The binder covers a stretch of ribonuclease H1 from Trichinella where a largely hydrophobic helix near the N-terminus runs into a loop, with acidic side chains nearby. The starting design is a 94-residue minibinder with three helices. Every structure here, and every gain, loss or tie, is a computational estimate rather than a measurement.

Target sequence: MRISQFKDLRFAIIIRFMMSPFYAVRKGRNCGIFPTWEECKMQVNGYSGAEYKKFSTEQEAREFTNSVSQNERVHINNFAPCIPERKRLTTPAEQPTSTKNMRWSSSSEKNSFAVCYTDGACVNNGKLGARAGIGVYWGENDPRNISEPLKGLQTNNRAEIEACSRAIEQAKRDGITHLEIRTDSKYVLKCVTEWMPKWRKNNWIKPDGEMVKNLEDLMYLDKLANSISVKWTYVVAHNGTEGNEKADMLAKSGLQK

Starting binder: DDDDEEEEEEAYQKFIDMLFKSPEYQLFQRLFQQFRMKLSEAQQQGQGDDDPEEQAEILKLMMTIVLIDFQPFLDDMMEKFFTAQAKKKKKKKQ

Folding the sequences together gives this model.
Amino acid sequence: MRISQFKDLRFAIIIRFMMSPFYAVRKGRNCGIFPTWEECKMQVNGYSGAEYKKFSTEQEAREFTNSVSQNERVHINNFAPCIPERKRLTTPAEQPTSTKNMRWSSSSEKNSFAVCYTDGACVNNGKLGARAGIGVYWGENDPRNISEPLKGLQTNNRAEIEACSRAIEQAKRDGITHLEIRTDSKYVLKCVTEWMPKWRKNNWIKPDGEMVKNLEDLMYLDKLANSISVKWTYVVAHNGTEGNEKADMLAKSGLQK
Amino acid sequence: DDDDEEEEEEAYQKFIDMLFKSPEYQLFQRLFQQFRMKLSEAQQQGQGDDDPEEQAEILKLMMTIVLIDFQPFLDDMMEKFFTAQAKKKKKKKQ
């Protein structure tokens, strides 16, 4: 097993643990919401006419259980958890604060989208000594343009994801609610249009243990992309598209820094 | 080698099955999920009596289960299992 596969498996298992489903029993020995399959199994195994379902959230599980409660009594919390005696961890309680209001009042407009170009660059990709950079191009001499080295594992696909995340972060900071990201990365486009909708339904981990590559980066991108209206546009690399060429230059310059 | 790839895939599935059936995993999962339920309740009750200190304490306990209880257990289990698999693979080829 390669070291990268070992770390990817470990991360996937930790995420699955933190995002474990809830089990709702609507008809069974005891009805309610159960935190594990083993506890749910005890309520439904061998019970004639059992009705149960797993959900990613407790609220969905509660709604399923309540939908049949006309003739059934449902104890919402069937388990009184024993809070283990643990020494309290010393952490500061801090709430982030920031607000910026910008409003578009015209409903007749075809969603006015701010446009940026994103690109990632990587030398020696997949090899020892790989270096990657990110580029975000908003326009000629725009102070929002990004040219930076990639932090963390140096791969081209990670650079492509990070460039998109940074663009969305900048858009949110500027109060942009409608952003068009133009990229030549078929990988990112496939992730955001085909794979992420499926992974989201499966709690970002396939039930049979197959890991989602670049999971942490993709989960962050998904969170950002759902916080504003993002339009994804494919641009052909090296086809004279000035914005894409500028983003490529910024990414390549970034990996030198 | 195709046999090596099939063996590695079977080892991954075997590890996952062993992990999910382990008493430690089931205990940590049950505790973590119970605190998730308490956090959900505390957030809904925030309509009339929101206590950010209680929510923060529950979150700290949840992260303690992940970082202090689950991660070290998982790391130890993975190391032991995949080291043993590597030894079996070497023996089989020799």

Each candidate makes substitutions in the binder, starting from the best design so far.

## Candidate 1: the middle of helix 2

Problem: Is the combination of Q29E, F32Y, F35W and M37K bad news for binding?

Solution: Yes, the prediction is much worse. Originally, binder Q29 hydrogen-bonds to target S20, F32 rests against target F17 and M18, and M37 lies on target F22, I33 and E58; F35 has no steady partner. The variant cannot be placed confidently. Adding polarity at hydrophobic contacts may be costly, but no single substitution can be blamed.

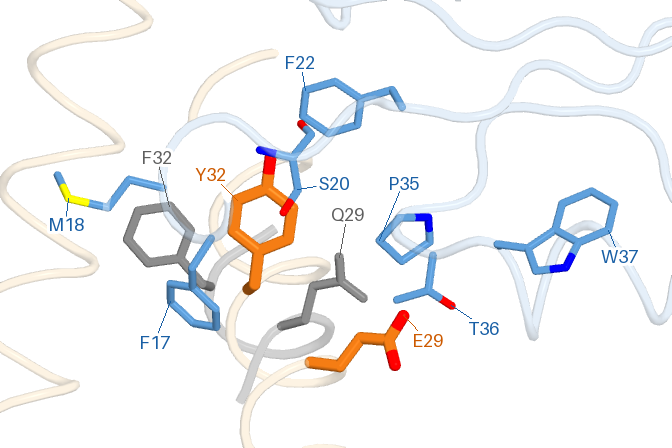
Q29E and F32Y overlaid on the earlier pose near target F17, M18 and S20, with old side chains gray, new ones orange and target residues blue. Only one of the repeated predictions is pictured each time, with dashes for its possible hydrogen bonds; the text follows the consensus of the predictions, so the two can differ.

## Candidate 2: position 78

Problem: How does M78Q change affinity for the target?

Solution: It probably lowers it sharply. The methionine, on helix 3, nestles against target F6, L9 and R10. Glutamine instead hydrogen-bonds to target Q5, and the binder adopts a different pose. A polar amide seems a poor replacement on this greasy patch.

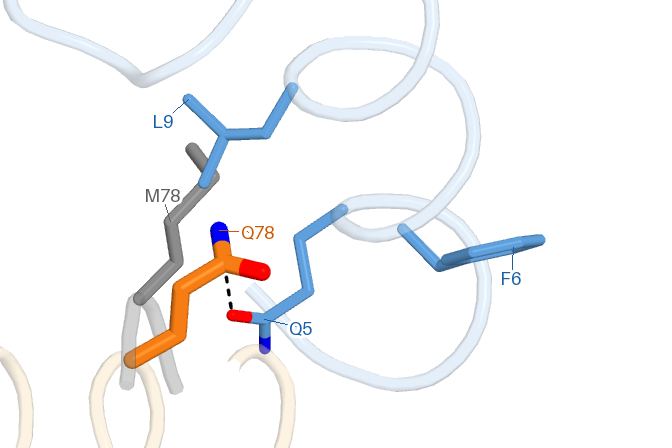
M78Q beside target Q5, F6 and L9, with the old binder overlaid on the new pose.

## Candidate 3: position 63

Problem: If M63I were made, would binding suffer?

Solution: No, it is predicted to hold steady. The helix 3 methionine only grazes target M18, and isoleucine makes no lasting contact, so there seems little to lose. The starting design stays.

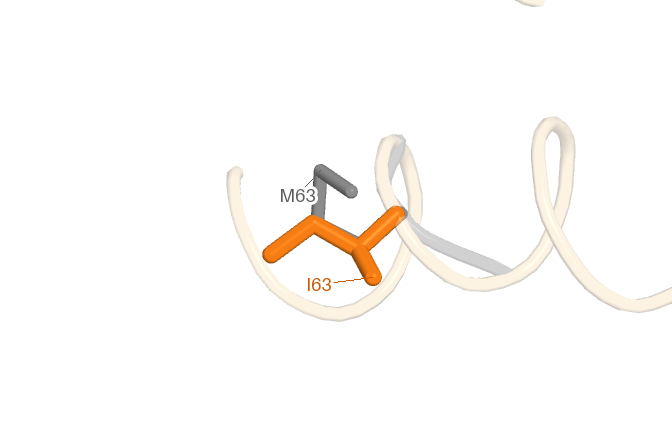
M63I, with no target residue close enough to draw.

## Candidate 4: all three helices

Problem: Are E8F, F28Q, Q33S and T64V together harmful or helpful?

Solution: Very harmful, the prediction suggests. Binder E8 and T64 have no steady partners, but on helix 2, F28 touches target F17 and Q33 hydrogen-bonds to the backbone of target S20, P21 and P35. No reliable pose emerges for the variant. Serine may be too short to reach that backbone, and glutamine too polar for the ring, though neither is tested alone.

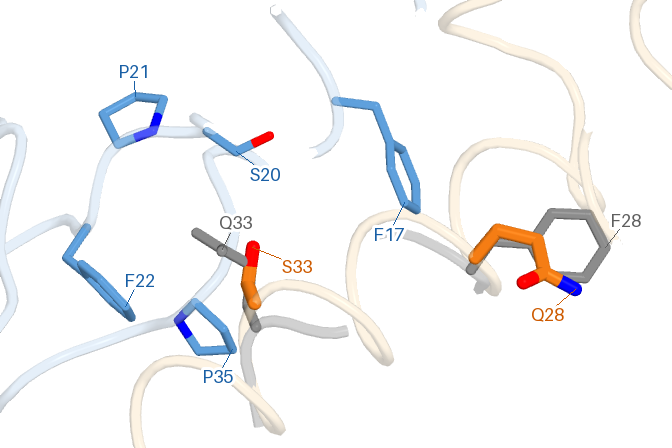
Q33S and F28Q overlaid on the earlier pose near target F17, S20, P21 and P35.

## Candidate 5: position 70

Problem: What would you expect from F70W?

Solution: Expect weaker binding. The phenylalanine on helix 3 fits against target I13, I14 and F17. Tryptophan holds no steady contact, and the binder docks differently. The larger ring probably does not fit here.

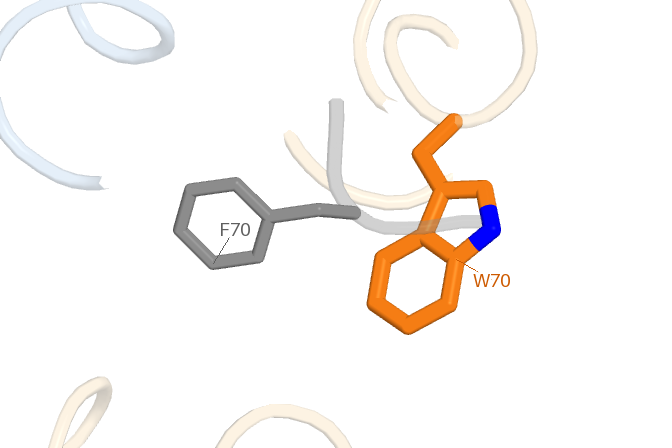
F70W, with no target residue close enough to draw.

## Candidate 6: position 44

Problem: Is Q44R an upgrade over the best design so far?

Solution: Yes, it is a predicted upgrade, and it is kept. The helix 2 glutamine hydrogen-bonds to target Q59. Arginine instead forms a salt bridge with target E58 and leans against target R62, despite their like charges. Binder E41 also stops crowding target E58, and binder L31 gains contact with target E216. Better charge pairing around target E58 is a plausible explanation.

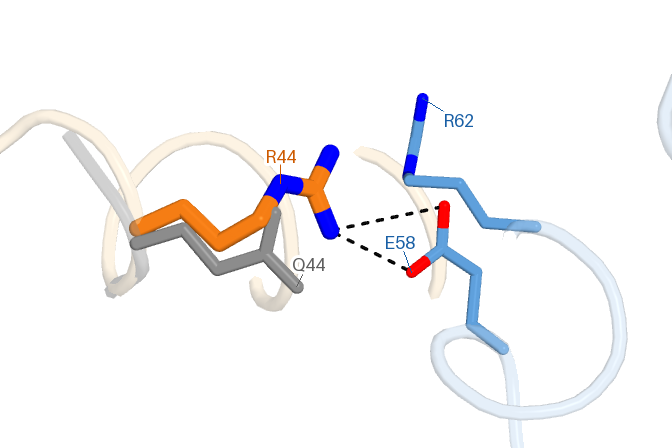
Q44R with target E58 and R62.

## Candidate 7: helices 2 and 3

Problem: Do L31R, K38N, E54D and Q71M spell bad news for binding?

Solution: Yes, predicted binding weakens, and the pose changes. Binder L31 lies against target E216 and M219, whereas arginine ends up by the like-charged target K231. N38 loses the lysine's salt bridge to target E169 and its contact with target Y220. D54 only brushes target K186, and position 71 moves from target I14 to R10. The losses on helix 2 may matter most, but the effects cannot be separated.

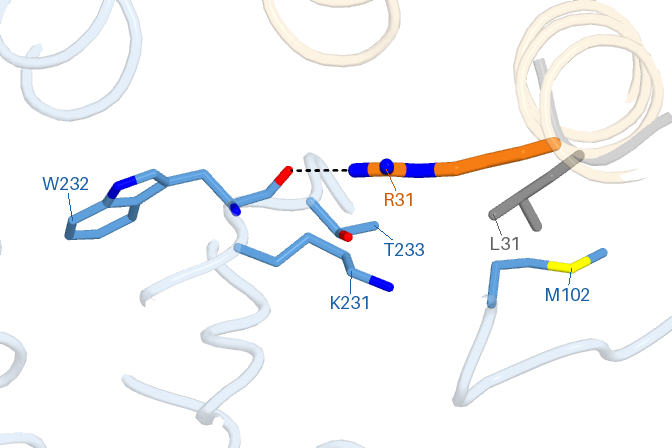
L31R near target K231 and W232, with the old binder overlaid on the new pose.

## Candidate 8: positions 8, 20, 40 and 60

Problem: How do E8D, F20E, S40A and K60F change affinity?

Solution: They probably raise it, and all four carry forward. On helix 1, F20 rests against target R16, while glutamate forms a salt bridge with it, a natural match for an arginine. A40 gives up the serine's hydrogen bond to target E58 but stays in contact. Position 8 remains marginal and position 60 has no steady partner. Binder Q34 also gains a hydrogen bond to target E216, so credit belongs to the set.

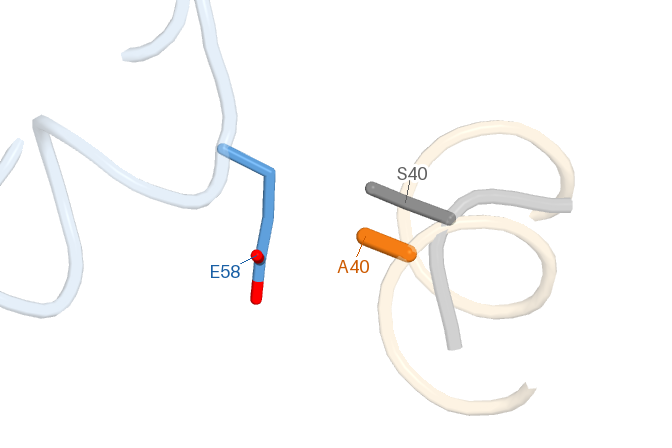
S40A beside target E58.

## Candidate 9: position 38

Problem: Would binding suffer if K38R were made?

Solution: No, it should stay about level in the model. The helix 2 lysine forms a salt bridge with target E169, while arginine lies against target Y220. Either the trade is even or neither contact matters much. The lysine stays.

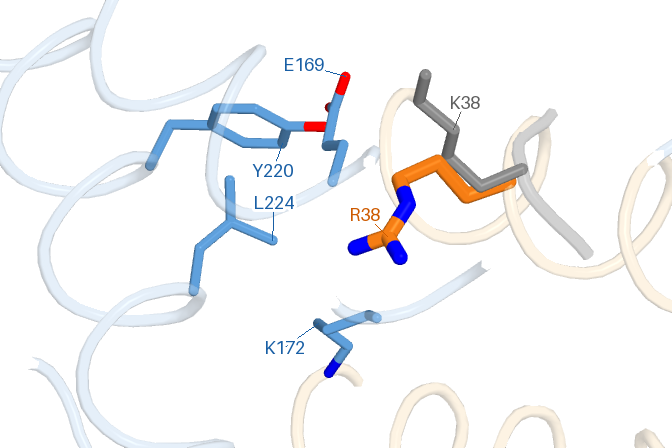
K38R near target E169, K172 and Y220.

## Candidate 10: early helix 2

Problem: Is combining Y25R, F28Y and R30S harmful or helpful?

Solution: Apparently very harmful to predicted binding. Binder R25 and Y28 still touch target F17, and R25 adds a salt bridge to target E38. But position 28 loses target M219, and S30 lacks the arginine's salt bridge to target E216. The pose shifts, and binder L27 leaves target L215, E216 and M219. Losing hold of that helix may explain the drop.

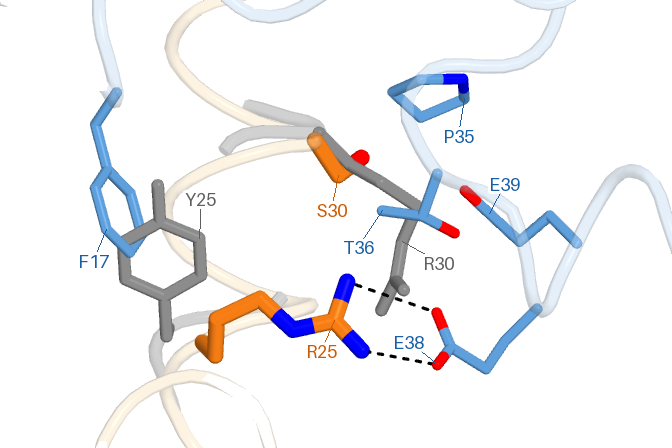
R30S and Y25R near target F17, P35, E38 and E39.

## Candidate 11: positions 19, 24 and 44

Problem: What would you expect from L19K, E24D and R44I?

Solution: Expect much weaker binding. Binder L19 and E24 only skim target I13 and I205, respectively, while R44 pairs with target E58. The model finds no convincing placement for the variant. Isoleucine cannot make that salt bridge, and lysine brings charge near a hydrophobic patch; either could contribute.

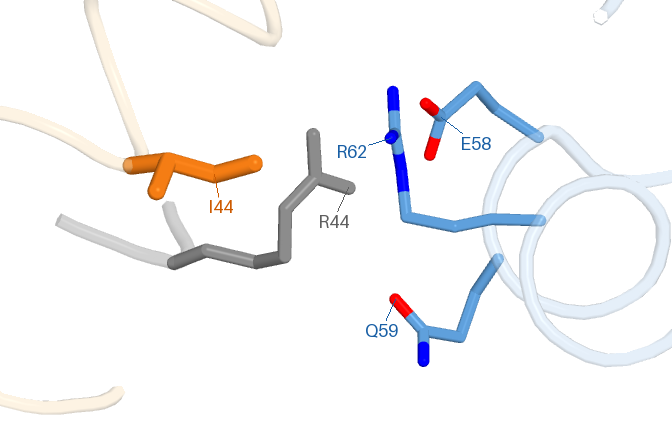
R44I overlaid on the earlier pose near target E58, Q59 and R62.

## Candidate 12: position 13

Problem: Is Q13A an upgrade on the best design so far?

Solution: No, it is a sideways move in the prediction, and is not kept. Neither side chain at this helix 1 position holds on to the target, which fits the unchanged result.

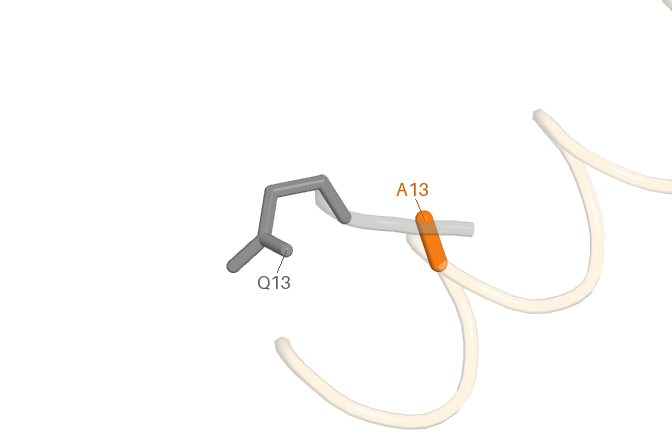
Q13A, with no target residue close enough to draw.

## Candidate 13: positions 28, 36 and 63

Problem: Is the trio F28L, R36Q and M63I bad news for binding?

Solution: Yes, the computed result is worse. Binder L28 keeps target F17 but loses M219. Q36 still touches target F22, but lacks the arginine's hydrogen bonds to the backbone of target S20 and S56. M63I again drops a faint contact and was neutral alone earlier, so the shorter side chains on helix 2 are the likelier causes.

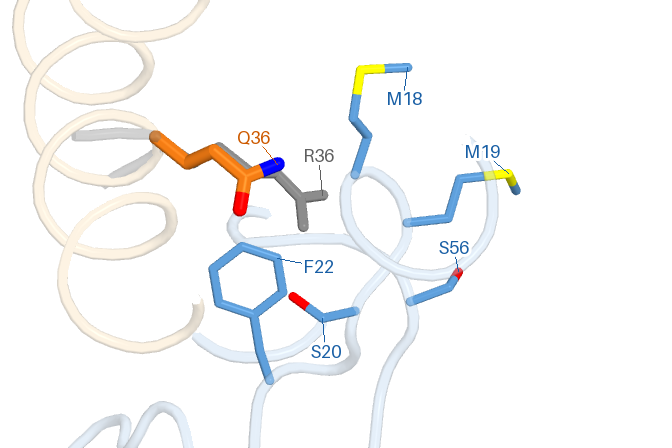
R36Q near target S20, F22 and S56.

## Candidate 14: three glutamines

Problem: How do Q29L, Q34T and Q71T affect affinity?

Solution: They probably increase it, and this becomes the best design so far. Binder L29 trades a hydrogen bond to target S20 for contact with target F17, while staying against T36. T34 touches target E216 without the former hydrogen bond, and T71 draws back from target R10 and I14. Binder M37 gains target P35, while K38 loses its salt bridge. Extra hydrophobic cover for target F17 may drive the gain, though Q29L is not tested alone.

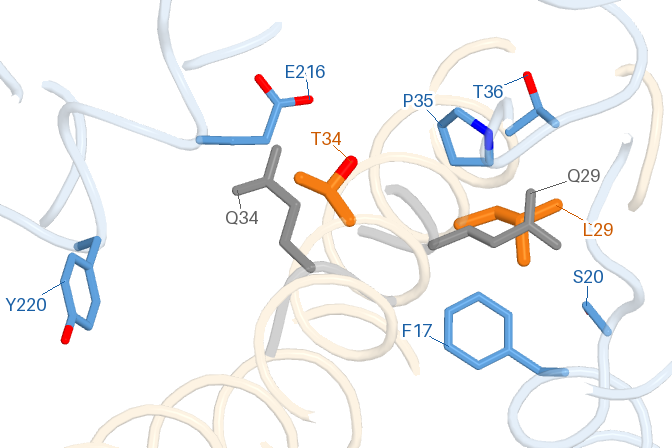
Q29L and Q34T near target F17, S20, T36 and E216.

## Candidate 15: position 30

Problem: If R30S were made by itself, would binding suffer?

Solution: No, it is expected to hold steady, and the design stays as it is. The helix 2 arginine forms salt bridges with target E39 and E216, whereas serine hardly reaches the surface. Those bridges may contribute little, as is common when charges are exposed to water. This points to Y25R or F28Y in candidate 10, although the background differs.

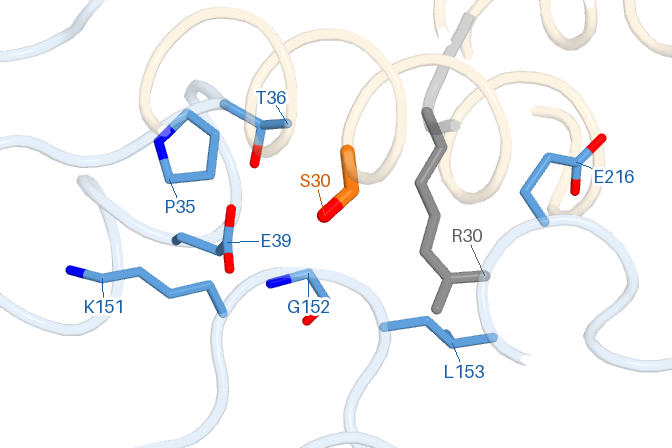
R30S near target P35, T36, E39 and E216.

## Candidate 16: positions 12, 30 and 43

Problem: Are Y12M, R30S and Q43H harmful or helpful?

Solution: Neither, by the prediction, and none is kept. Binder M12 adds target M1 and Q5 to the tyrosine's contact with L9. S30 replaces the salt bridges with a hydrogen bond to target E39, and position 43 remains unengaged. As the pose shifts, helix 1 gains contacts while binder L31 and F35 lose target M219 and Y220. Gains and losses may cancel.

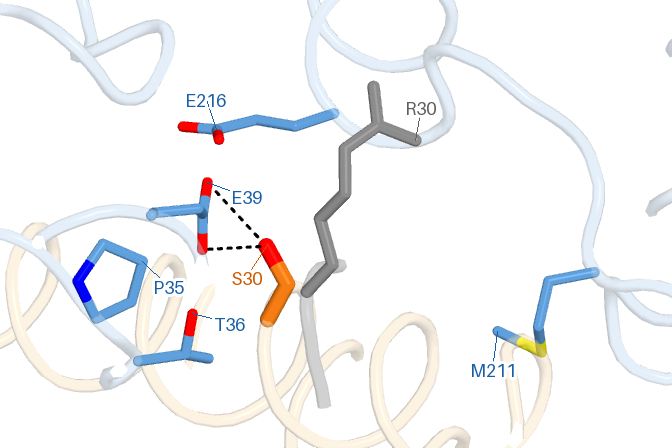
R30S near target E39, M211 and E216.

## Candidate 17: positions 20, 38 and 82

Problem: What would you expect from E20Y, K38L and F82I?

Solution: Expect far weaker binding, so these are set aside. Binder Y20 swaps the salt bridge to target R16 for a hydrogen bond and packing, and L38 loses the lysine's contact with target Y220. On helix 3, I82 keeps target M1 and F6 but loses L9, and the pose shifts. Each substitution gives something up, and their shares are unknown.

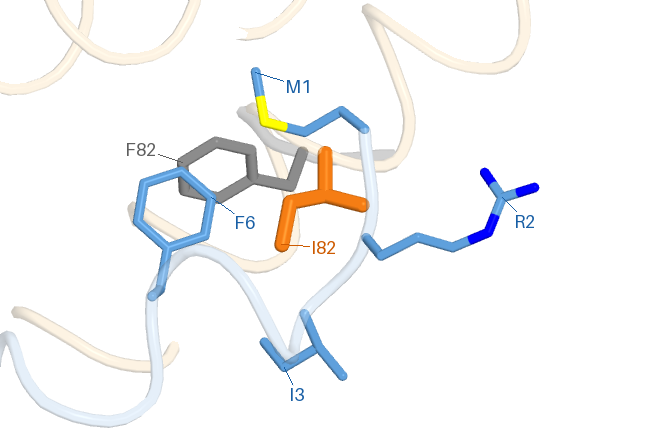
F82I near target M1 and F6, with the old binder overlaid on the new pose.

## The resulting design

Candidate 14 is the overall best, with a confidently modelled interface and far better predicted binding than the start. It carries E8D, F20E, Q29L, Q34T, S40A, Q44R, K60F and Q71T.

Final binder: DDDDEEEDEEAYQKFIDMLEKSPEYQLFLRLFQTFRMKLAEAQRQGQGDDDPEEQAEILFLMMTIVLIDFTPFLDDMMEKFFTAQAKKKKKKKQ

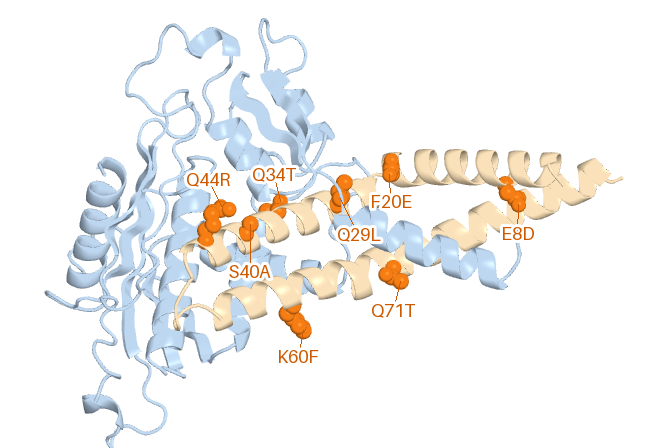
The final complex, with the target pale blue, the binder pale orange and side chains that differ from the start as orange spheres.

## What this target wants

The predictions favor hydrophobic cover along the target's N-terminal helix. Binder Y25, F28, L29, F32 and F70 surround target F17, while M78 and F82 cover target F6 and L9. The clearest evidence comes from single substitutions: avoid glutamine at 78 and tryptophan at 70. Binder L27, L31 and F35 extend the nonpolar contact to target W204, M219 and Y220.

At the edges, the predictions favor arginine at binder position 44, facing target E58. Grouped substitutions give weaker support for glutamate at 20, facing target R16, and for keeping Q33 and R36, whose long polar side chains reach the target's backbone. Binder positions 13, 30 and 63 tolerate the replacements tried singly, as does 38. Not every salt bridge earns its place, so the predictions favor preserving the hydrophobic fit first and matching charges around it.